Q: The target is a DUF1871 domain-containing protein from Listeria.

Target sequence: MRNKVKDVIDEWDPIEVLPFAPSDEYDSEINQIVYFLNRREITDFELADKIEKVFIDAFDDSIIQFTKKEYLAISRKILSENTE

Starting minibinder: SLIERAKEIAEKFPKSEVKVRDNPFIKMVNIKMPKEDAFILFRRLGIDAEEKLNSPRLFHYLYVIVDGQLYGIFIGKDPDGKWVFIRIRELPQ

In silico complex, binder last:
């Protein structure tokens, strides 16, 4: 699960820094998302809301300007390995 | 620490917003401030960020070592160039 979340978040690279930043630059945000996932089963909408909250708290909403649809797409990528 | 120094300096600017996370797993400071104040902040920290603050690119990352501790610094600018977001994070070494 953590490896899946990390792969999806790092590929997404929402502030476009991973070519220059350490490979663990998003690990704090990833760990918060993993912790959230481990507490209970959640919907893709709930996960999308958590991802949005985590990244806005980390980087500010003047920097993070993705739509609800974009966060939902990220959440569905994270959950897709758990569906056949 | 660079994080403590950055926090102390940034809090003196009336338009700055400062958030610190300091626990066993994460040590960082997030600072949102006007661009002109960010120039002063980095100058007082002894960090040469002038080129990055003046650049047309919005997002930058740089590494510094202070007293043997490695830090990563993210610099993000809003598209209007009025506000700068700065994240200073302790990196493993």
């Amino acid at each position: 699960m953590r490896n899946k979340v990390k792969d999806v978040i790092d590929e997404w690279d929402p502030i476009e820094v991973l070519p220059f930043a350490p490979s663990d630059e998003y690990d704090s945000e990833i760990n918060q998302i993993v912790y959230f996932l481990n507490r209970r089963e959640i919907t893709d909408f709930e996960l999308a809301d958590k991802i949005e909250k985590v990244f806005i708290d980390a980087f500010d909403d003047s920097i993070i300007q993705f739509t609800k649809k974009e966060y939902l797409a990220i959440s569905r990528k994270i959950l897709s390995e758990n569906t056949e | 620490s660079l994080i403590e120094r950055a926090k102390e300096i940034a809090e003196k600017f009336p338009k700055s917003e400062v958030k610190v996370r300091d626990n066993p797993f994460i040590k960082m400071v997030n600072i949102k401030m006007p661009k002109e104040d960010a120039f002063i902040l980095f100058r007082r920290l002894g960090i040469d960020a002038e080129e990055k603050l003046n650049s047309p690119r919005l997002f930058h990352y740089l590494y510094v070592i202070v007293d043997g501790q490695l830090y990563g610094i993210f610099i993000g600018k809003d598209p209007d160039g009025k506000w700068v977001f700065i994240r200073i994070r302790e990196l493993p070494q």

All structures and binding effects here are computed predictions, not measurements.

Would R to E at binder position 21 hurt the predicted grip on the target?

A: No, binding is expected to hold about steady. Binder E21, on strand 1, hydrogen-bonds to target S28, but the starting design has no reliable placement on the target to compare this with. The start remains the baseline.

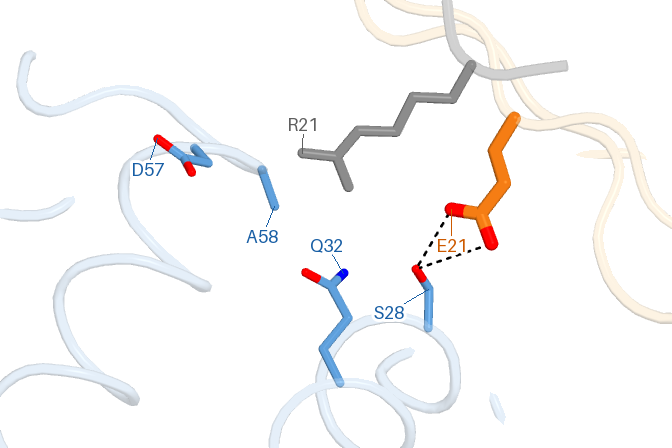
R to E at position 21 near target S28, Q32, D57 and A58, with the old side chain gray, the new one orange and target residues blue. Only one of the repeated predictions is pictured each time, with dashes for its possible hydrogen bonds; the text goes by what most predictions agree on, which may be fewer bonds.

Q: I need a binder at least as good as the baseline. Does a design with F to E at position 59, F to W at 74 and R to N at 89 clear that bar?

A: No, it is predicted to fall short. The edits sit on strands 3, 4 and 5. Neither design docks convincingly, so contacts cannot explain the loss, and no single edit can be blamed. All are dropped.

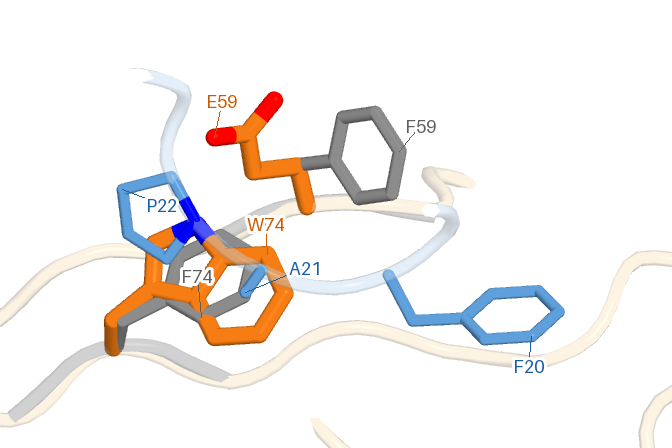
F to W at position 74 and F to E at 59 near target F20, A21 and P22, with the old binder laid onto the new pose.

Q: Is F to V at position 85 deleterious to modelled binding?

A: No, it is predicted to be highly advantageous. The binder now takes a defined position, with V85 on strand 5 resting against target F59, D60 and I63. Valine keeps the site hydrophobic and may fit where a phenylalanine ring is too bulky. This design becomes the baseline.

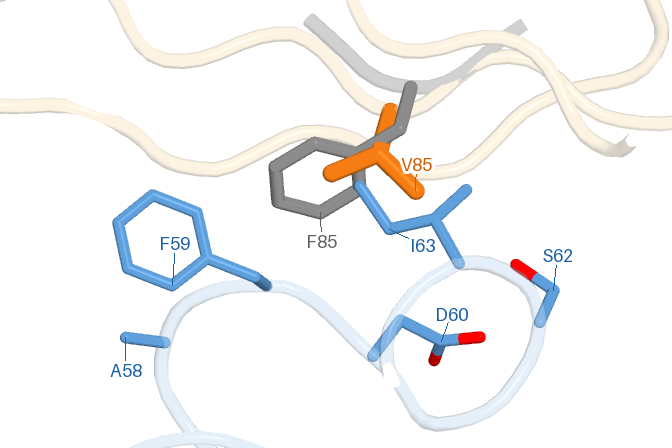
F to V at position 85, with target F59, D60 and I63.

Q: How do N to G at position 30, Y to L at 61 and K to R at 77 together change binding?

A: They erode predicted binding severely, and the docking becomes uncertain. In the baseline, binder N30 hydrogen-bonds to the backbone of target A58, while binder K77 only grazes target I63. Binder Y61 lies against target F20, A21, P22 and E25 and hydrogen-bonds to that glutamate. Losing its ring and hydroxyl is a plausible cause, though glycine could also loosen strand 2. None of the edits is kept.

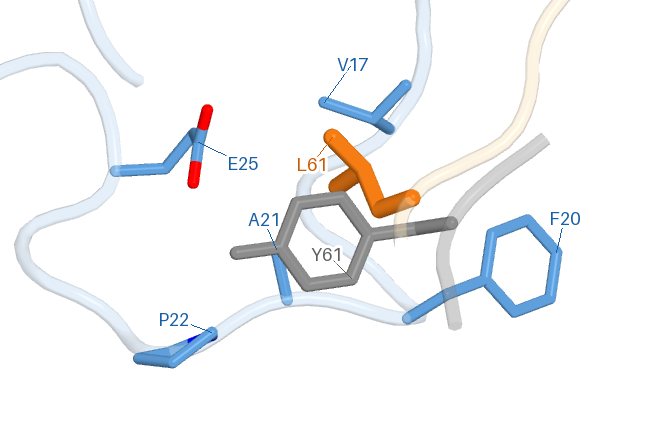
Y to L at position 61, with target F20, A21, P22 and E25.

Q: Characterise the binding outcome of D to S at position 78.

A: Predicted binding improves. The aspartate in this binder loop only brushes target S62 and I63, whereas serine settles against S62. A small, neutral side chain may approach this acidic target more easily. The edit is carried forward.

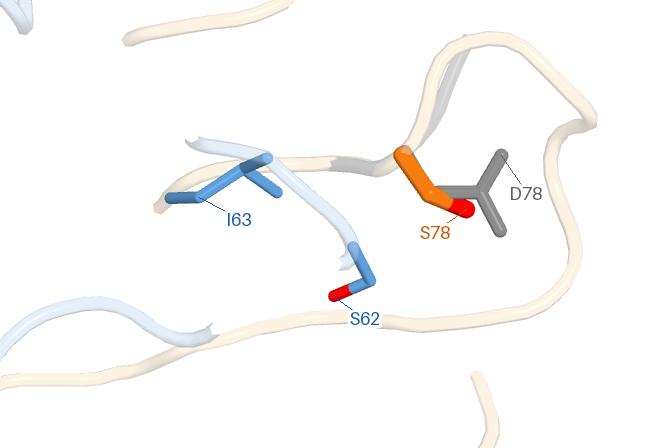
D to S at position 78, with target S62 and I63.

Q: Does combining R to E at position 21, F to V at 59 and W to R at 83 make the binder stick better?

A: Yes, it improves computed binding. Binder position 21 hydrogen-bonds to target S28 with either residue. Binder F59 touches target I15 and I63, while its replacement valine touches target V17. On strand 5, binder W83 leans on target S62, while arginine forms a salt bridge with target D60.

Elsewhere, binder I26 gains contact with target D27, and binder K32 gains hydrogen bonds to the backbone of target I56 and D57. Binder K19 loses its salt bridge and backbone hydrogen bond to target D57. The new charge pairing at 83 may help, but this design cannot separate the edits. All three enter the baseline.

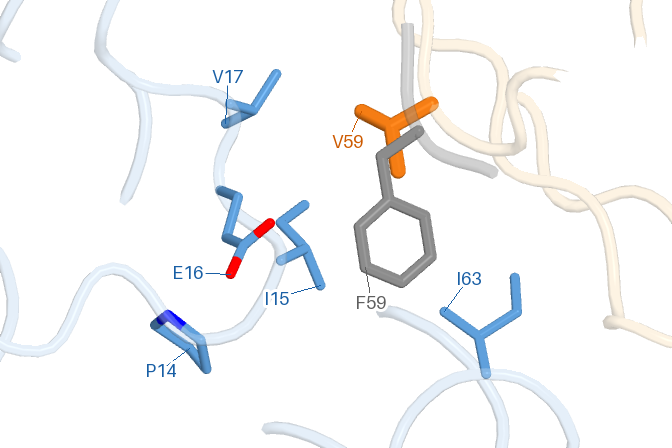
F to V at position 59, with target I15, V17 and I63.

Q: Would F to L at position 74 weaken the modelled hold on the target?

A: No, it is expected to strengthen it. Binder F74, on strand 4, sits against the hydrophobic target residues I15, V17 and F59. Leucine keeps these partners and adds target E25, although binder V85 loses touch with target D60. The smaller, more flexible side chain probably fits the patch better. The baseline now includes it.

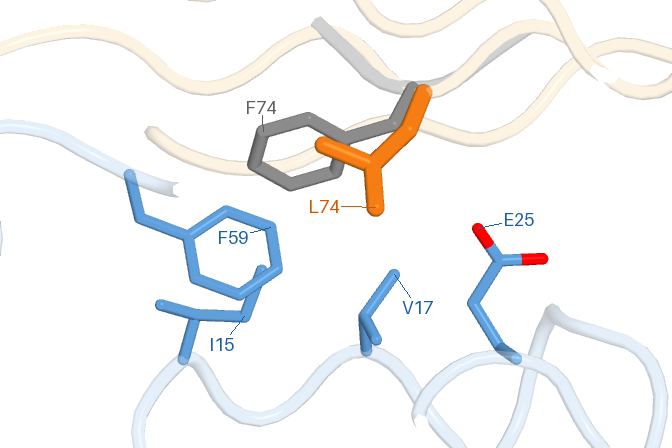
F to L at position 74, with target I15, V17, E25 and F59.

Q: Is a design with R to N at position 57 at least as good as the baseline?

A: Yes, it roughly matches it in the predictions. This binder loop arginine only skims target F20, and asparagine makes no lasting contact, so there seems little to lose. The baseline keeps R57.

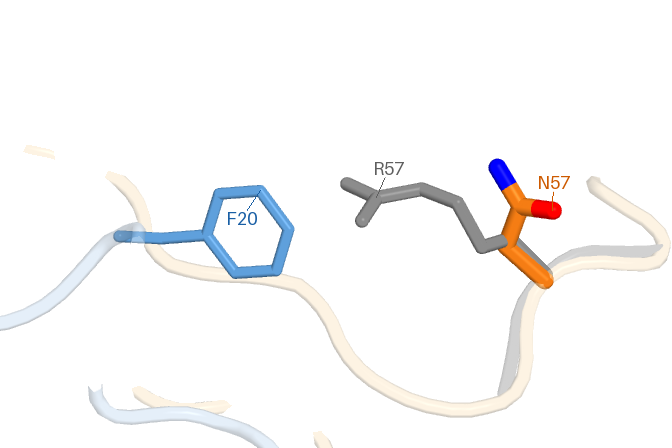
R to N at position 57, with target F20.

Q: Is K to E at position 82 harmful to predicted binding?

A: No, it is modelled as about neutral. Neither residue in this binder loop engages the target consistently, which may be why reversing the charge matters so little. The edit is not retained.

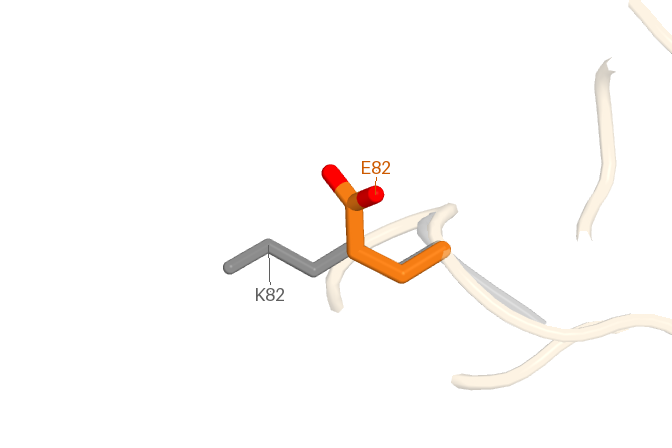
K to E at position 82, with no target residue close enough to draw.

Q: Explain briefly how V to Y at position 59 changes binding.

A: It erodes predicted binding. Valine on strand 3 meets target V17, whereas tyrosine meets target I15 and I63, as the earlier phenylalanine does. This suggests that a compact side chain suits the site better than an aromatic ring. Binder V59 stays.

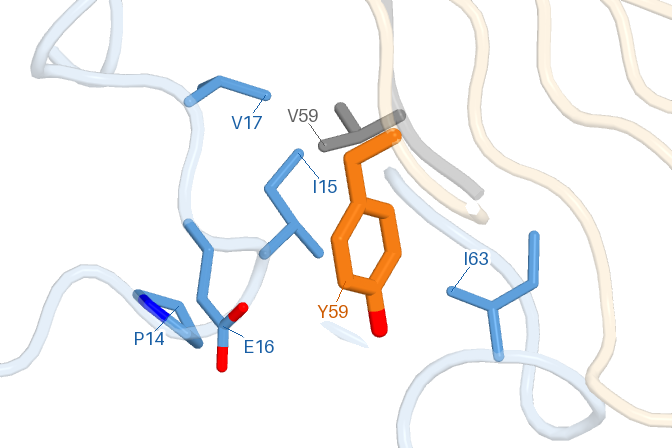
V to Y at position 59, with target I15, V17 and I63.

Q: What is the binding outcome of N to T at position 23, V to T at 59 and I to V at 73?

A: Computed binding is essentially unchanged. Binder positions 23 and 73 have no persistent target contact before or after. Threonine at 59, similar to valine in size and branching, keeps the contact with target V17 and adds a hydrogen bond to the backbone of target I15. That fits a preference for compact shape, though the added bond brings no evident gain in this combination. The baseline stands.

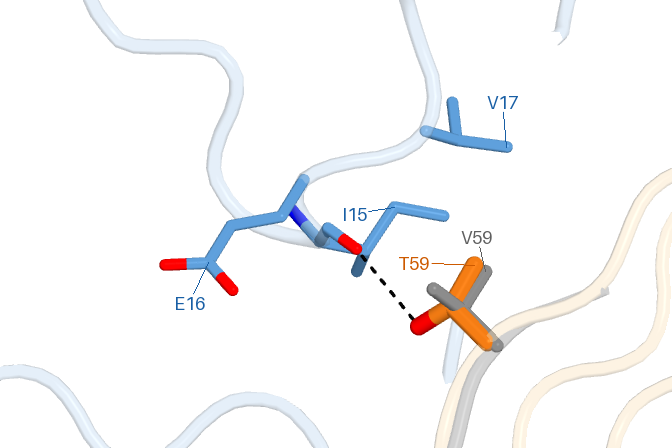
V to T at position 59, with target I15, E16 and V17.

Q: Does the binder stick better with N to E at position 30, V to F at 59 and K to L at 77?

A: No, predicted binding is far worse. On strand 2, binder N30 has only a glancing contact with target A58. Glutamate presses against that alanine but puts a negative charge near target E29. Binder F59 keeps target V17 and also reaches target I15 and I63, while binder position 77 just grazes target I63 either way. Charge repulsion and aromatic bulk may both contribute, in unknown shares. The edits are discarded.

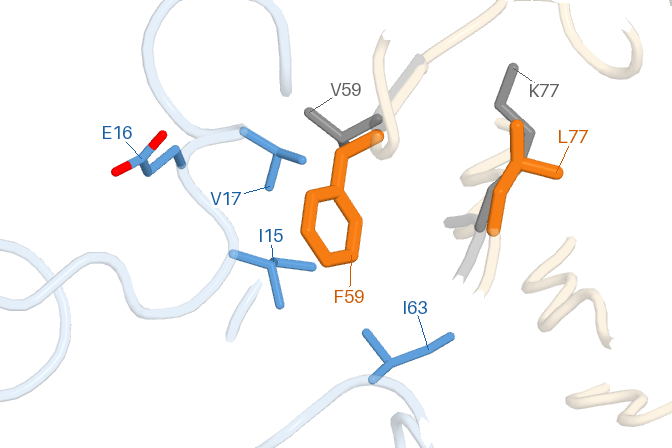
V to F at position 59 and K to L at 77, with target I15, V17 and I63.

Q: Would Y to M at position 63 hurt the predicted grip?

A: No, modelled binding holds about steady. Binder Y63, on strand 3, rests on target P22 and hydrogen-bonds to the backbone of target F20. Methionine keeps only the proline contact, suggesting that the hydrogen bond is dispensable. Tyrosine stays in the baseline.

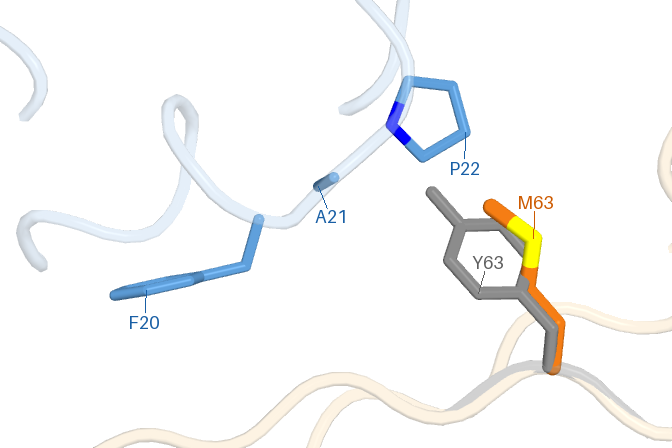
Y to M at position 63, with target F20, A21 and P22.

Q: With the baseline as the bar, does R to Y at position 89 clear it?

A: No, it is predicted to fall far short. Binder R89, on strand 5, forms salt bridges with target D24 and E25. Tyrosine still lies against E25 and hydrogen-bonds to its backbone, but offers no positive charge. Binder Y61 also loses its packing against target E25, and binder L74 loses target F59, although binder N30 gains a hydrogen bond to the backbone of target A58. Arginine seems to anchor this acidic patch and support the nearby fit, and it remains in place.

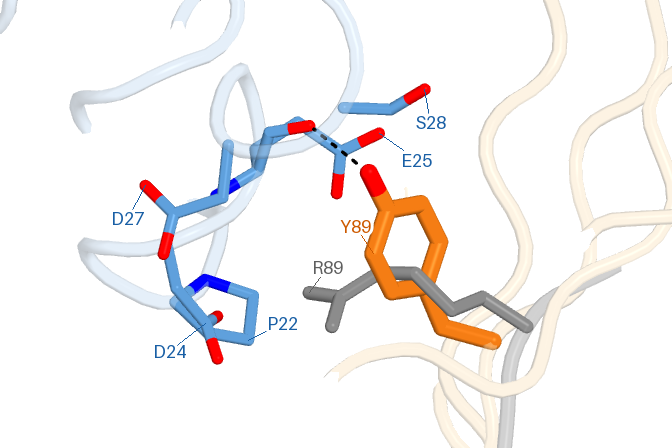
R to Y at position 89, with target P22, D24 and E25.

Q: Is Y to F at position 63 deleterious?

A: No, it is expected to be about neutral. Removing the hydroxyl removes the hydrogen bond to the backbone of target F20, while the ring still covers target P22. As with methionine, nonpolar contact with the proline appears sufficient. The baseline is unchanged.

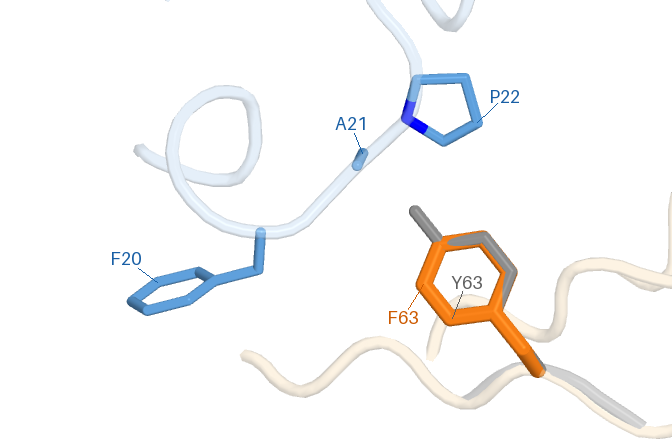
Y to F at position 63, with target F20, A21 and P22.

Q: What does R to A at position 83 do to binding?

A: It weakens predicted binding. The salt bridge from binder R83 to target D60 disappears, and alanine scarcely reaches target S62. Because this edit comes alone, it supports a contribution from the arginine itself, probably through charge pairing. The baseline keeps arginine.

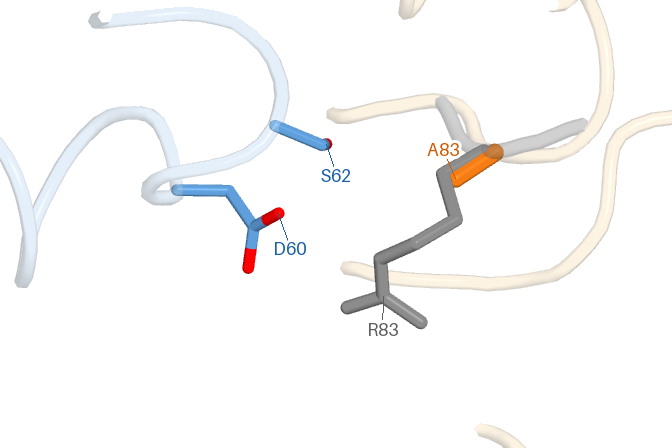
R to A at position 83, with target D60 and S62.

Q: Characterise the outcome of N to T at position 23 on its own.

A: Predicted binding stays roughly where it is. Neither side chain on strand 1 holds a contact with the target, consistent with the neutral result when this edit accompanies others. It is not carried forward.

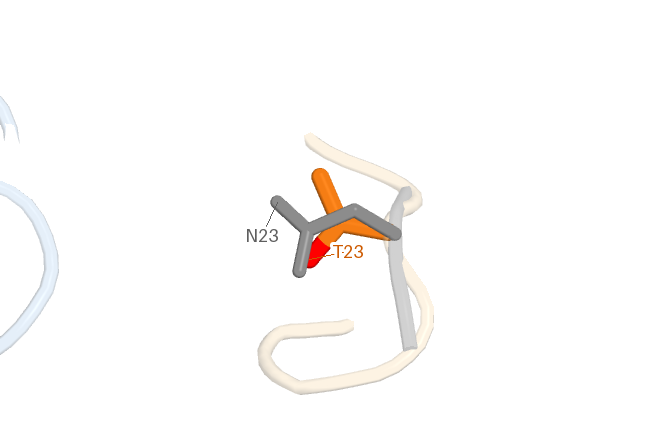
N to T at position 23, with no target residue near enough to be shown.

Q: Which design is best overall?

A: The current baseline, which is predicted to bind far better than the start and has a confidently modelled interface. It carries R to E at position 21, F to V at 59, F to L at 74, D to S at 78, W to R at 83 and F to V at 85.

Its sequence: SLIERAKEIAEKFPKSEVKVEDNPFIKMVNIKMPKEDAFILFRRLGIDAEEKLNSPRLVHYLYVIVDGQLYGILIGKSPDGKRVVIRIRELPQ

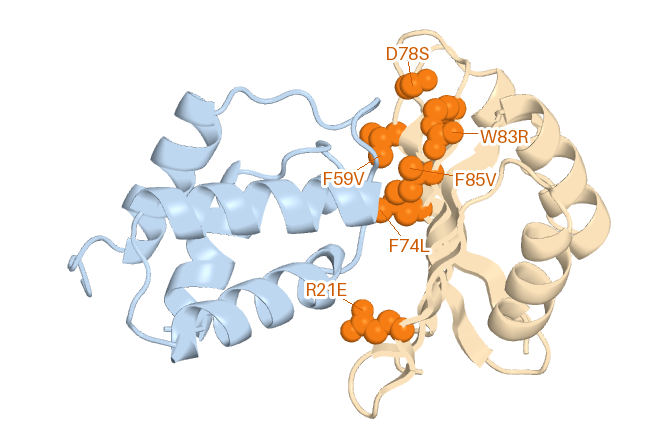
The whole final complex, with the target pale blue, the binder pale orange and side chains that differ from the start as orange spheres.

Q: What does this target want from a binder?

A: The predictions favor a sheet with modestly sized hydrophobic side chains facing target I15, V17, F59 and I63. Binder V59, L74 and V85 fill that role, and each outperforms an aromatic residue in a single-edit comparison. Threonine also appears tolerated at 59, and serine is preferred to aspartate at loop position 78.

They also favor positive charges facing the target's acidic residues, notably binder R89 at target D24 and E25, and binder R83 at target D60. Binder R87 pairs with target E25 and E29, and binder K32 with target D60, though no edit tests either.

Around target P22, binder Y61 looks worth keeping, although it is never edited alone, while binder position 63 accepts tyrosine, phenylalanine or methionine. The edits at binder positions 21, 23, 57 and 82 make little predicted difference on their own.

The predictions argue against aromatic bulk at binder positions 59, 74 and 85, and against giving up the arginines at 83 and 89. More tentatively, they also disfavor an acidic side chain at binder position 30, beside target E29.